How can a small helical protein grip a surface that is greasy in the middle and charged at its edges? The target, a DUF4376 domain-containing protein from Nitrobacteraceae, offers a helix of mostly nonpolar side chains, with an arginine at one end and aspartates beyond the other. A binder must cover the nonpolar stretch while accommodating those charges. Every structure and binding effect described here is computed, not measured.

Target: MHKYQLTTTDAVIRIVDGAQIPNDPANRDRAEYEAWLAAGGVPDAYVAPQIDLVAYAADQRWRKETRGIEIAGVPVATDDRSKQMIIGARLAANYDPDWSTQWVGADGSIYPIDATAIVAISDTVQAHVNDCFTTYAVVKADIDAGTITTTAEIDAAFAA

Starting binder: LFFSSSSDEEIRRAFRELFRLVQDEDSDDDEIEELLEELMERYKDDPKAQEYLRDMRRIFEPEKRRRRRRRRRQ

Predicted starting complex, target first:
């Protein structure tokens, strides 16, 4: 029965309770480990942490989707609430072609926005969200196929 | 004489005020509900106004839940 696991250092982990045992000859737990080795004990090998690349890609898609976009000089917030308010403003503009408002941009500044502008903003935000999900679909297929294997490759795909 | 033009401006002004309240995180949720109910009754025979008011209520419902969660954390 294995009792200890190796680490990337000369410390070991006691499996039953997860204690990290330093390579310190004064440490009683270390002395017990060394006696176990001398008696023929074989520690488990170090196991590196696994990264779930699909979950990482999903998070990168969400971050790009929600970090805002600039549309005709207006920094438009694209978090979930801001997208809901854009839908509401488009509804108002559809009912009232003379509609206008003072819009709070992603930078906290106030921008005058009229009915024509909000329709364009709404369309551009929708396209941005669709592009994020399109990129995610390609990245996920490449992860599943083994042609993307690192977080750096995922970052590069969403950076374009 | 533009009775429909005057009526249209009143309804547009009311609907602008409704959206301004929905957009403002600090507005009173009960005031928004009361205004929605009032406008729905006032314009009950106007199908376009009813469509707008129903759509605005759909926008407001998740916002109301978000505001309640925010106040509980304060």
């Amino acid at each position: 029965m294995h009792k200890y696991q190796l680490t990337t250092t000369d410390a070991v982990i006691r499996i039953v309770d997860g204690a990290q045992i330093p390579n310190d000859p004064a440490n009683r737990d270390r002395a017990e480990y060394e006696a176990w080795l001398a008696a023929g004990g074989v520690p488990d090998a170090y196991v590196a942490p696994q990264i779930d690349l699909v979950a990482y890609a999903a998070d990168q898609r969400w971050r790009k989707e929600t970090r805002g976009i600039e549309i005709a000089g207006v920094p438009v917030a694209t978090d979930d609430r801001s997208k809901q308010m854009i839908i509401g403003a488009r509804l108002a503009a559809n009912y009232d072609p003379d509609w206008s408002t003072q819009w709070v941009g992603a930078d906290g500044s106030i921008y005058p926005i009229d009915a024509t502008a909000i329709v364009a903003i709404s369309d551009t935000v929708q396209a941005h969200v669709n592009d994020c999900f399109t990129t995610y679909a390609v990245v996920k297929a490449d992860i599943d196929a083994g042609t993307i294997t690192t977080t750096a490759e995922i970052d590069a795909a969403f950076a374009a | 004489l533009f009775f429909s033009s005057s009526s249209d401006e009143e309804i547009r002004r009311a609907f602008r005020e409704l959206f301004r309240l929905v957009q403002d995180e600090d507005s009173d949720d009960d005031e928004i509900e009361e205004l929605l109910e009032e406008l729905m009754e006032r314009y009950k025979d106007d199908p376009k106004a009813q469509e707008y008011l129903r759509d605005m209520r759909r926008i407001f419902e998740p916002e109301k839940r978000r505001r309640r969660r925010r106040r509980r954390r304060q």

The binder, 74 residues long, meets the target with helices 1 and 3, so residues numbered 80 and above always belong to the target. Each mutant is made from, and compared with, the template, meaning the best design so far.

What do I11V and P62L do to the starting binder?

Prediction: The mutant binds more weakly. Binder I11, in helix 1, rests against target Y95, while P62, in helix 3, only grazes Q84. Valine may reach the ring less well, but the mutant has no reliable placement, and the edits cannot be separated.

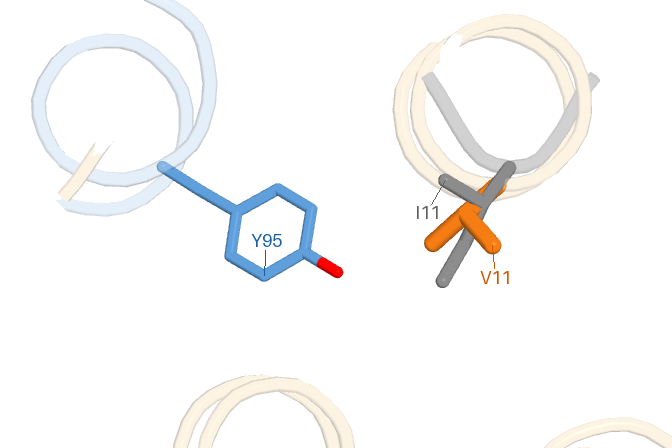
I11V beside target Y95, with the old side chain gray, the new one orange and target residues blue, as in all close-ups. Dashes in these pictures mark polar contacts in a single prediction; the text goes by what most predictions agree on, which may be fewer bonds.

How does helix 3 take K48W and A49V?

Prediction: The pair is deleterious. Both original residues lie at the fringe of target Y95. Added bulk could crowd that ring, though the modelled complex is too uncertain to show it.

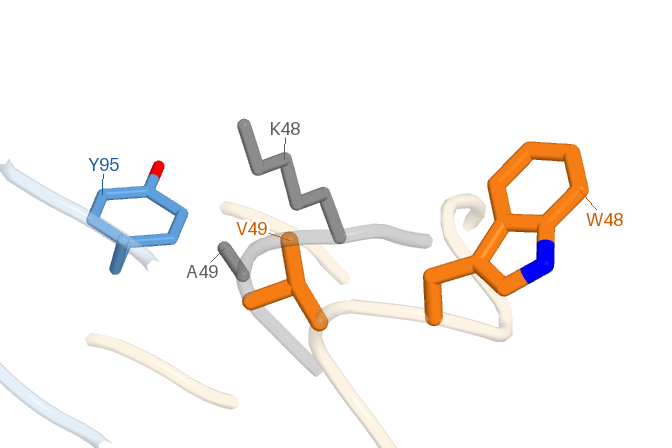
K48W and A49V near target Y95, overlaid on the template's pose.

What about K48R?

Prediction: This mutant binds more tightly and becomes the template. Arginine keeps the positive charge and, like lysine, only brushes target Y95, so its own contact does not explain the gain. Elsewhere, binder F2 settles against N94 and Y95, and F3 forms a backbone hydrogen bond with Y95. Binder F15 leaves that ring, and E25 loses its salt bridge to R81.

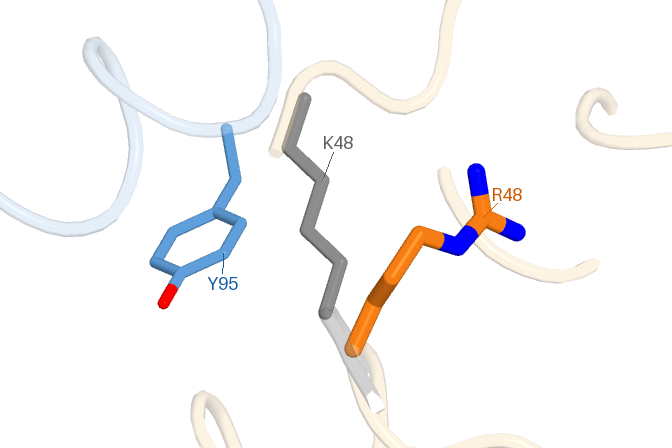
K48R next to target Y95.

What follows from F2N, R16N and V22N?

Prediction: Binding is much weaker, with no dependable pose. In the template, binder F2 lies against target N94 and Y95, R16 pairs with D96, and V22 touches M85. Asparagine supplies neither nonpolar surface nor charge, so any of these losses could matter.

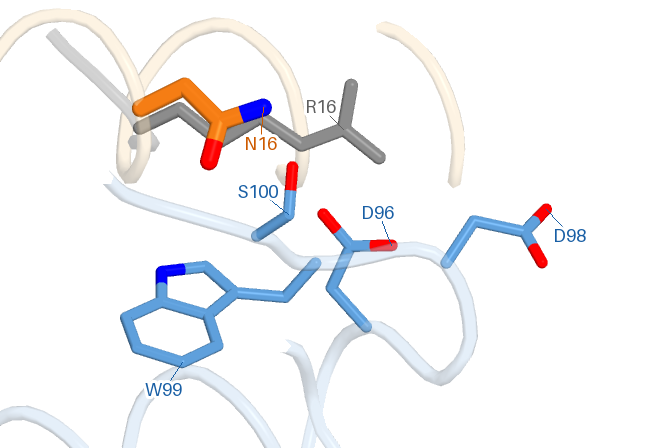
R16N with target D96, D98, W99 and S100, overlaid on the template's pose.

What happens with V22I and I59V?

Prediction: The pair is beneficial, and both edits carry forward. In helix 1, the larger I22 keeps the contact with target M85. In helix 3, the smaller V59 stays over G88 but releases Q84 and I87, while binder D55 gains a hydrogen bond to Y95. Redistributing nonpolar bulk may improve the fit, but neither edit can be credited alone.

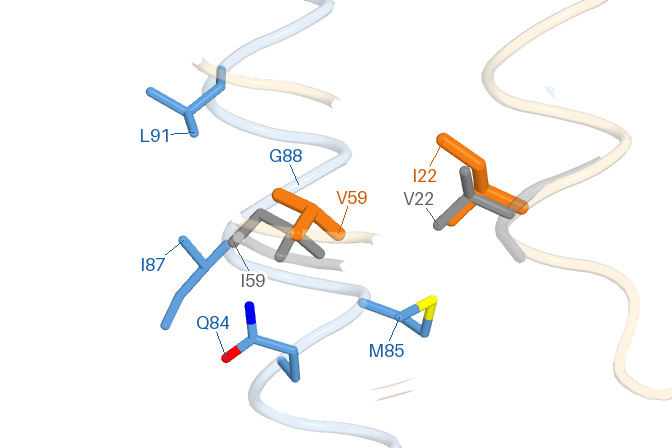
I59V and V22I around target Q84, M85, I87, G88 and L91.

How does Y52S fare?

Prediction: It is deleterious. Binder Y52, in helix 3, covers target A92 and Y95, whereas serine reaches only Y95. Binder I11, R12 and F15 now meet Y95 as F3 lets go. The large ring probably fills space that serine leaves open.

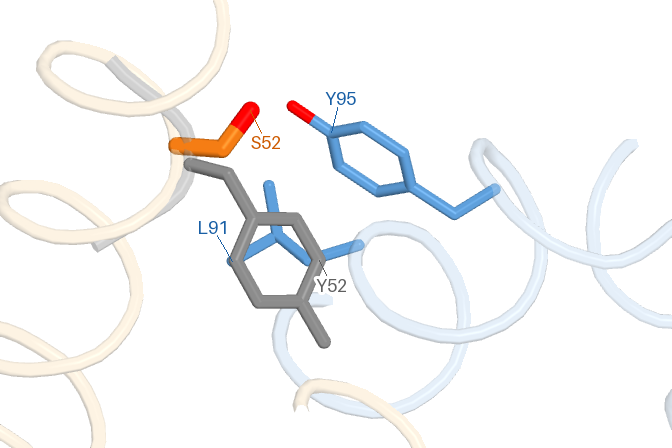
Y52S near target L91 and Y95, with the old binder laid onto the new pose.

What is the effect of F19H, V59S and E63N?

Prediction: The mutant binds far more weakly and cannot be placed reliably. Binder F19 normally lies across target G88, A89 and W99, with V59 also over G88, while E63 touches M85 and forms a salt bridge with R81. The edits bring polar groups to a nonpolar patch and remove a charge pair, both plausible costs.

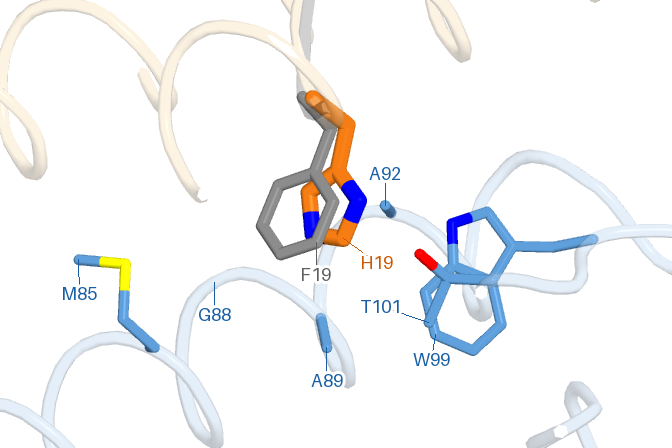
F19H among target M85, G88, A89, A92, W99 and T101, overlaid on the template's pose.

And Y52H with E63I?

Prediction: These are strongly deleterious. Histidine offers a smaller, more polar ring to target A92 and Y95, and isoleucine cannot pair with R81. With no trustworthy pose, this remains chemical inference.

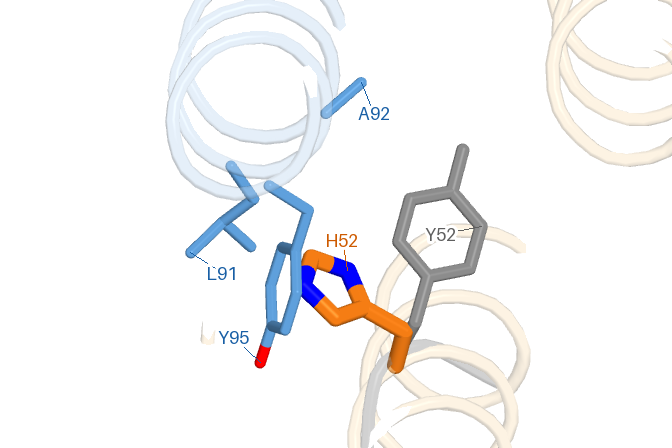
Y52H beside target L91, A92 and Y95, overlaid on the template's pose.

What comes of Y52F with E63P?

Prediction: Binding is again much weaker. Binder F52 keeps target A92 and Y95 and adds L91, but P63 has no lasting target contact, and the pose shifts. Proline removes the salt bridge to R81 and may distort helix 3, making it the likelier cause.

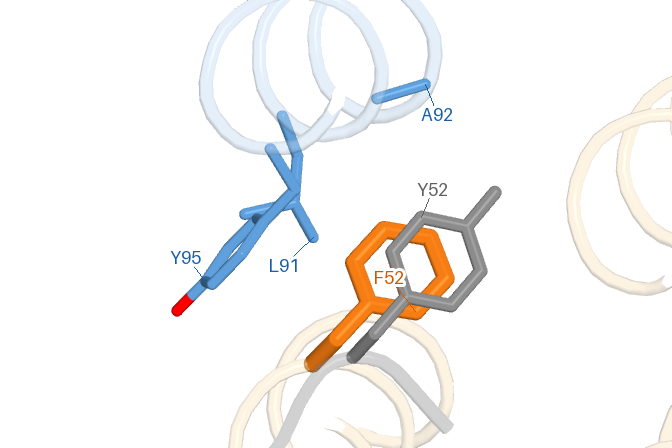
Y52F with target L91, A92 and Y95.

What does F19L do by itself?

Prediction: It binds more weakly. Leucine in helix 1 still reaches target G88 and W99 but misses A89, and binder Q23 loses its contact with W103. Glycine and alanine leave a shallow surface that a broad, flat ring probably covers better.

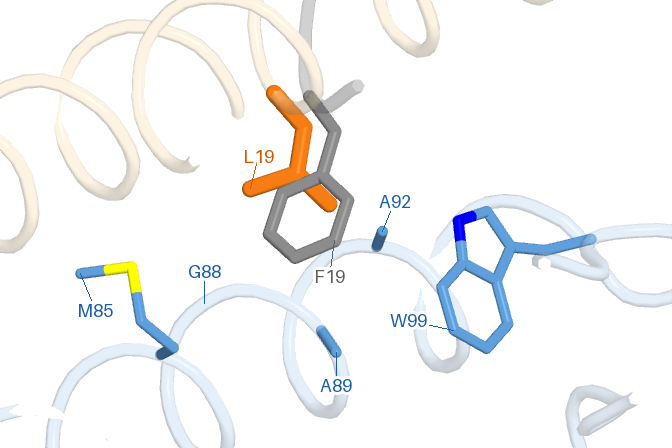
L19 replacing F19 near target M85, G88, A89, A92 and W99.

How do Q23F and E25A turn out?

Prediction: The pair is highly deleterious, leaving the binder's position uncertain. In the template, Q23 touches target W103 and hydrogen-bonds to T101, and the loop residue E25 pairs with R81. Phenylalanine may be too bulky here, or the lost charge may be responsible.

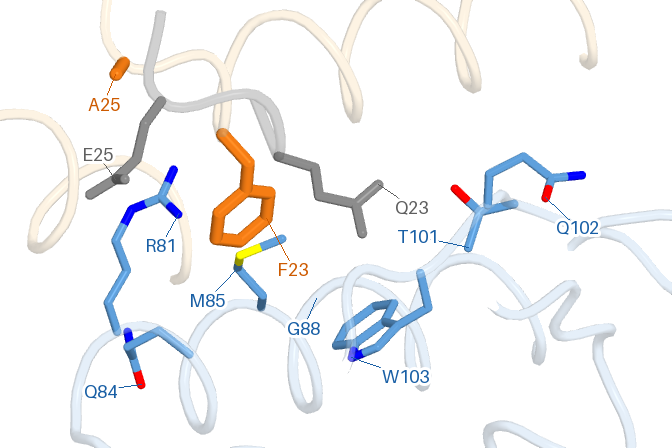
Q23F and E25A with target R81, Q84, M85, G88, T101, Q102 and W103.

What results from E25Q, P62L and R66I?

Prediction: The mutant binds much more weakly. Binder Q25 still touches target R81 but forms no salt bridge. L62 makes fuller contact with Q84, while I66 gives up the arginine's contact with R81 and only skims Q84. Removing a like charge near R81 might be expected to help, but any benefit is outweighed in this combination.

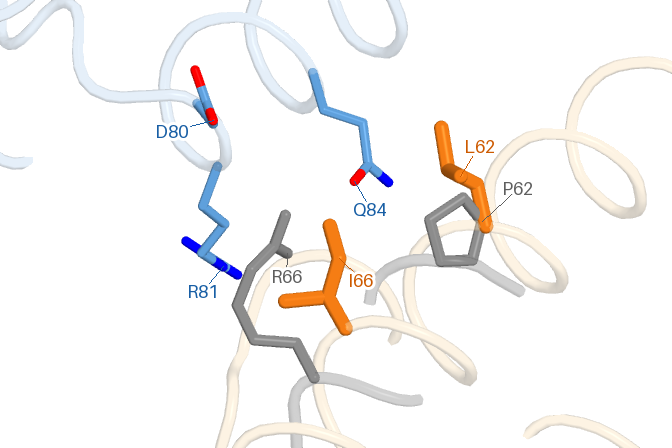
R66I and P62L near target D80, R81 and Q84.

What about F19Y, Y52F and E63Y together?

Prediction: Binding is far weaker. Binder Y19 keeps the phenylalanine's contacts and adds a hydrogen bond to the backbone of target M85, and F52 adds L91. Y63, however, loses R81 and M85 and just grazes Q84. The new contacts apparently cannot offset the costs, which may include that missing salt bridge.

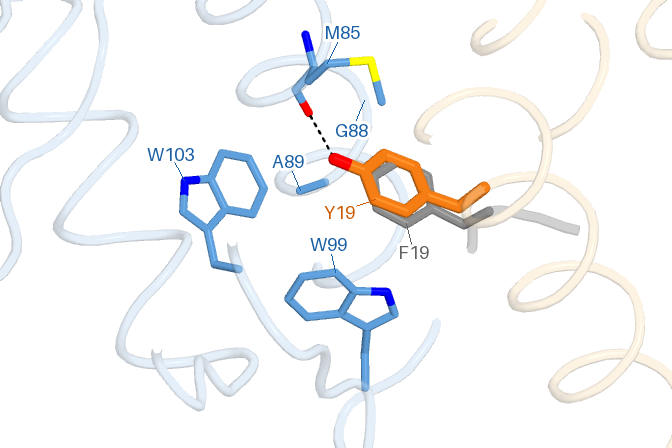
F19Y with target M85, G88, A89, W99 and W103.

What does Q23L do?

Prediction: It is beneficial and joins the template. Leucine, in helix 1, gives up the hydrogen bond to target T101, keeps the backbone hydrogen bond to R81 and the contact with W103, and adds M85. A medium-sized nonpolar side chain seems to suit the space between methionine and tryptophan better than an amide does.

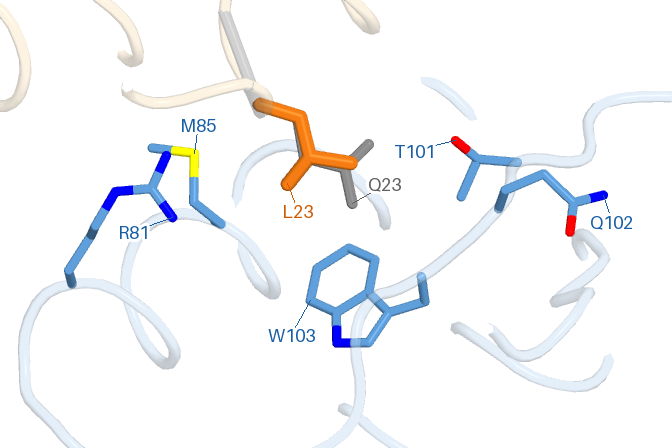
Q23L among target R81, M85, T101, Q102 and W103.

How do Y52F and E63D compare with this template?

Prediction: The mutant binds far more weakly, and no credible pose emerges. Binder position 52 loses only a hydroxyl, and position 63 keeps its charge on a shorter chain. Aspartate may fall short of target R81 and M85. However, Y52F always accompanies an edit at 63, so its own cost is unknown.

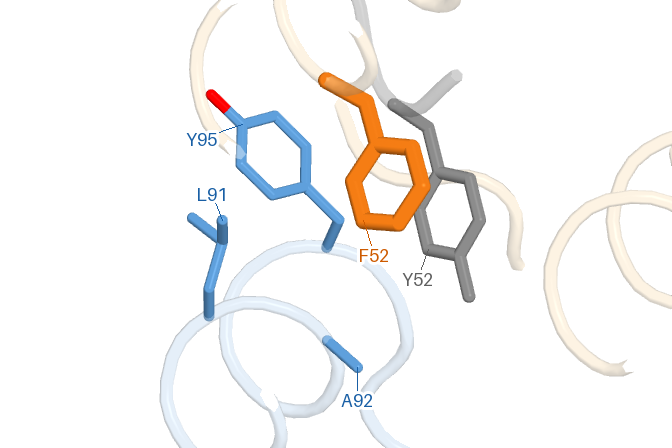
Y52F near target L91, A92 and Y95.

What is the outcome of R16M, E51A and Y52H?

Prediction: The set is strongly deleterious. In the template, R16 pairs with target D96, hydrogen-bonds to the D98 backbone and leans on W99. E51 hydrogen-bonds to Y95, which Y52 also touches. Methionine and alanine cannot replace those polar bonds, though the mutant's structure is too uncertain to apportion blame.

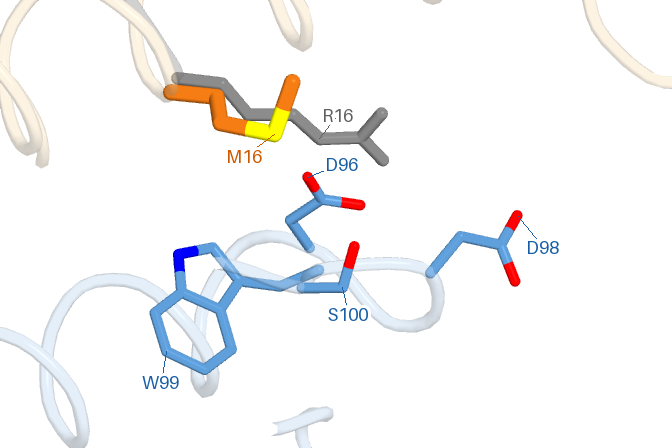
R16M with target D96, D98, W99 and S100, overlaid on the template's pose.

What do D8E, R58Q and R72A do?

Prediction: The mutant binds more tightly, and all three edits are kept. Binder positions 8 and 72 make no persistent target contact before or after, and position 58 only brushes Q84, so direct contacts do not explain the gain. Elsewhere, binder I11 and F15 meet Y95 in place of F2 and F3, and R12 forms a salt bridge with D96.

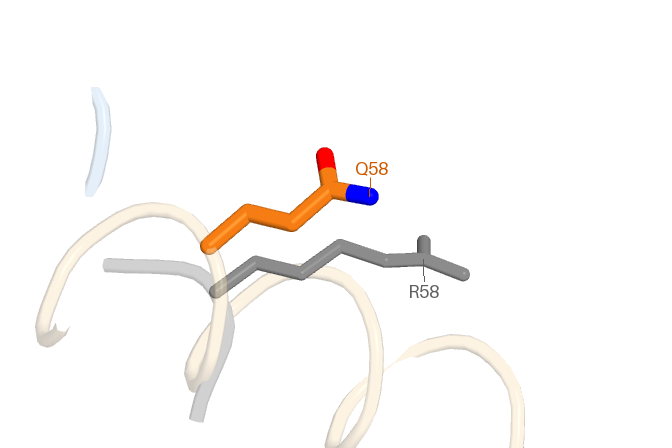
Close-up of R58Q, with no target residue near enough to draw.

This mutant is the best overall, carrying D8E, V22I, Q23L, K48R, R58Q, I59V and R72A. It is predicted to bind much more tightly than the starting binder, with a confidently modelled interface.

Final binder: LFFSSSSEEEIRRAFRELFRLILDEDSDDDEIEELLEELMERYKDDPRAQEYLRDMRQVFEPEKRRRRRRRARQ

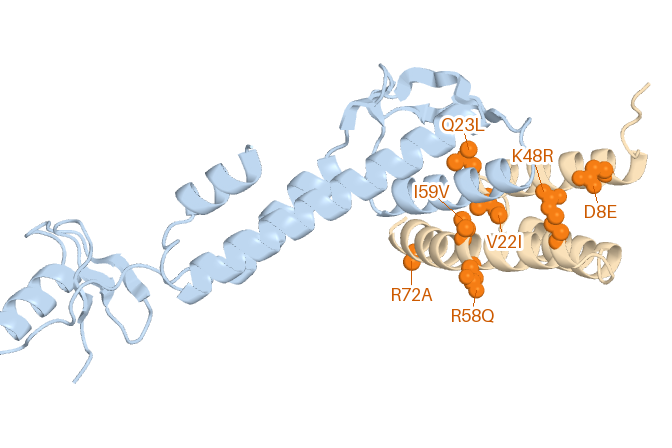
The final complex, target pale blue and binder pale orange, with side chains that differ from the start as orange spheres.

For this target, the predictions favor a nonpolar center made of binder F19 over target G88, A89 and W99, I22 and L23 against M85, and M56 and V59 over G88. They favor a large ring at binder position 52, where tyrosine covers L91, A92 and Y95. Binder I11, F15 and R48 also surround Y95, with R48 hydrogen-bonding to its backbone in the final model.

At the edges, the favored design pairs opposite charges: binder R12 and R16 with target D96, and E25 and E63 with R81. Every mutant that replaces R16, E25 or E63 is predicted to bind far more weakly, although each carries other edits too. The clearest things to avoid, because they are tested alone, are shrinking F19 to leucine and Y52 to serine. With less certainty, the predictions also argue against polar side chains in the nonpolar center and against combining bulkier residues at binder positions 48 and 49.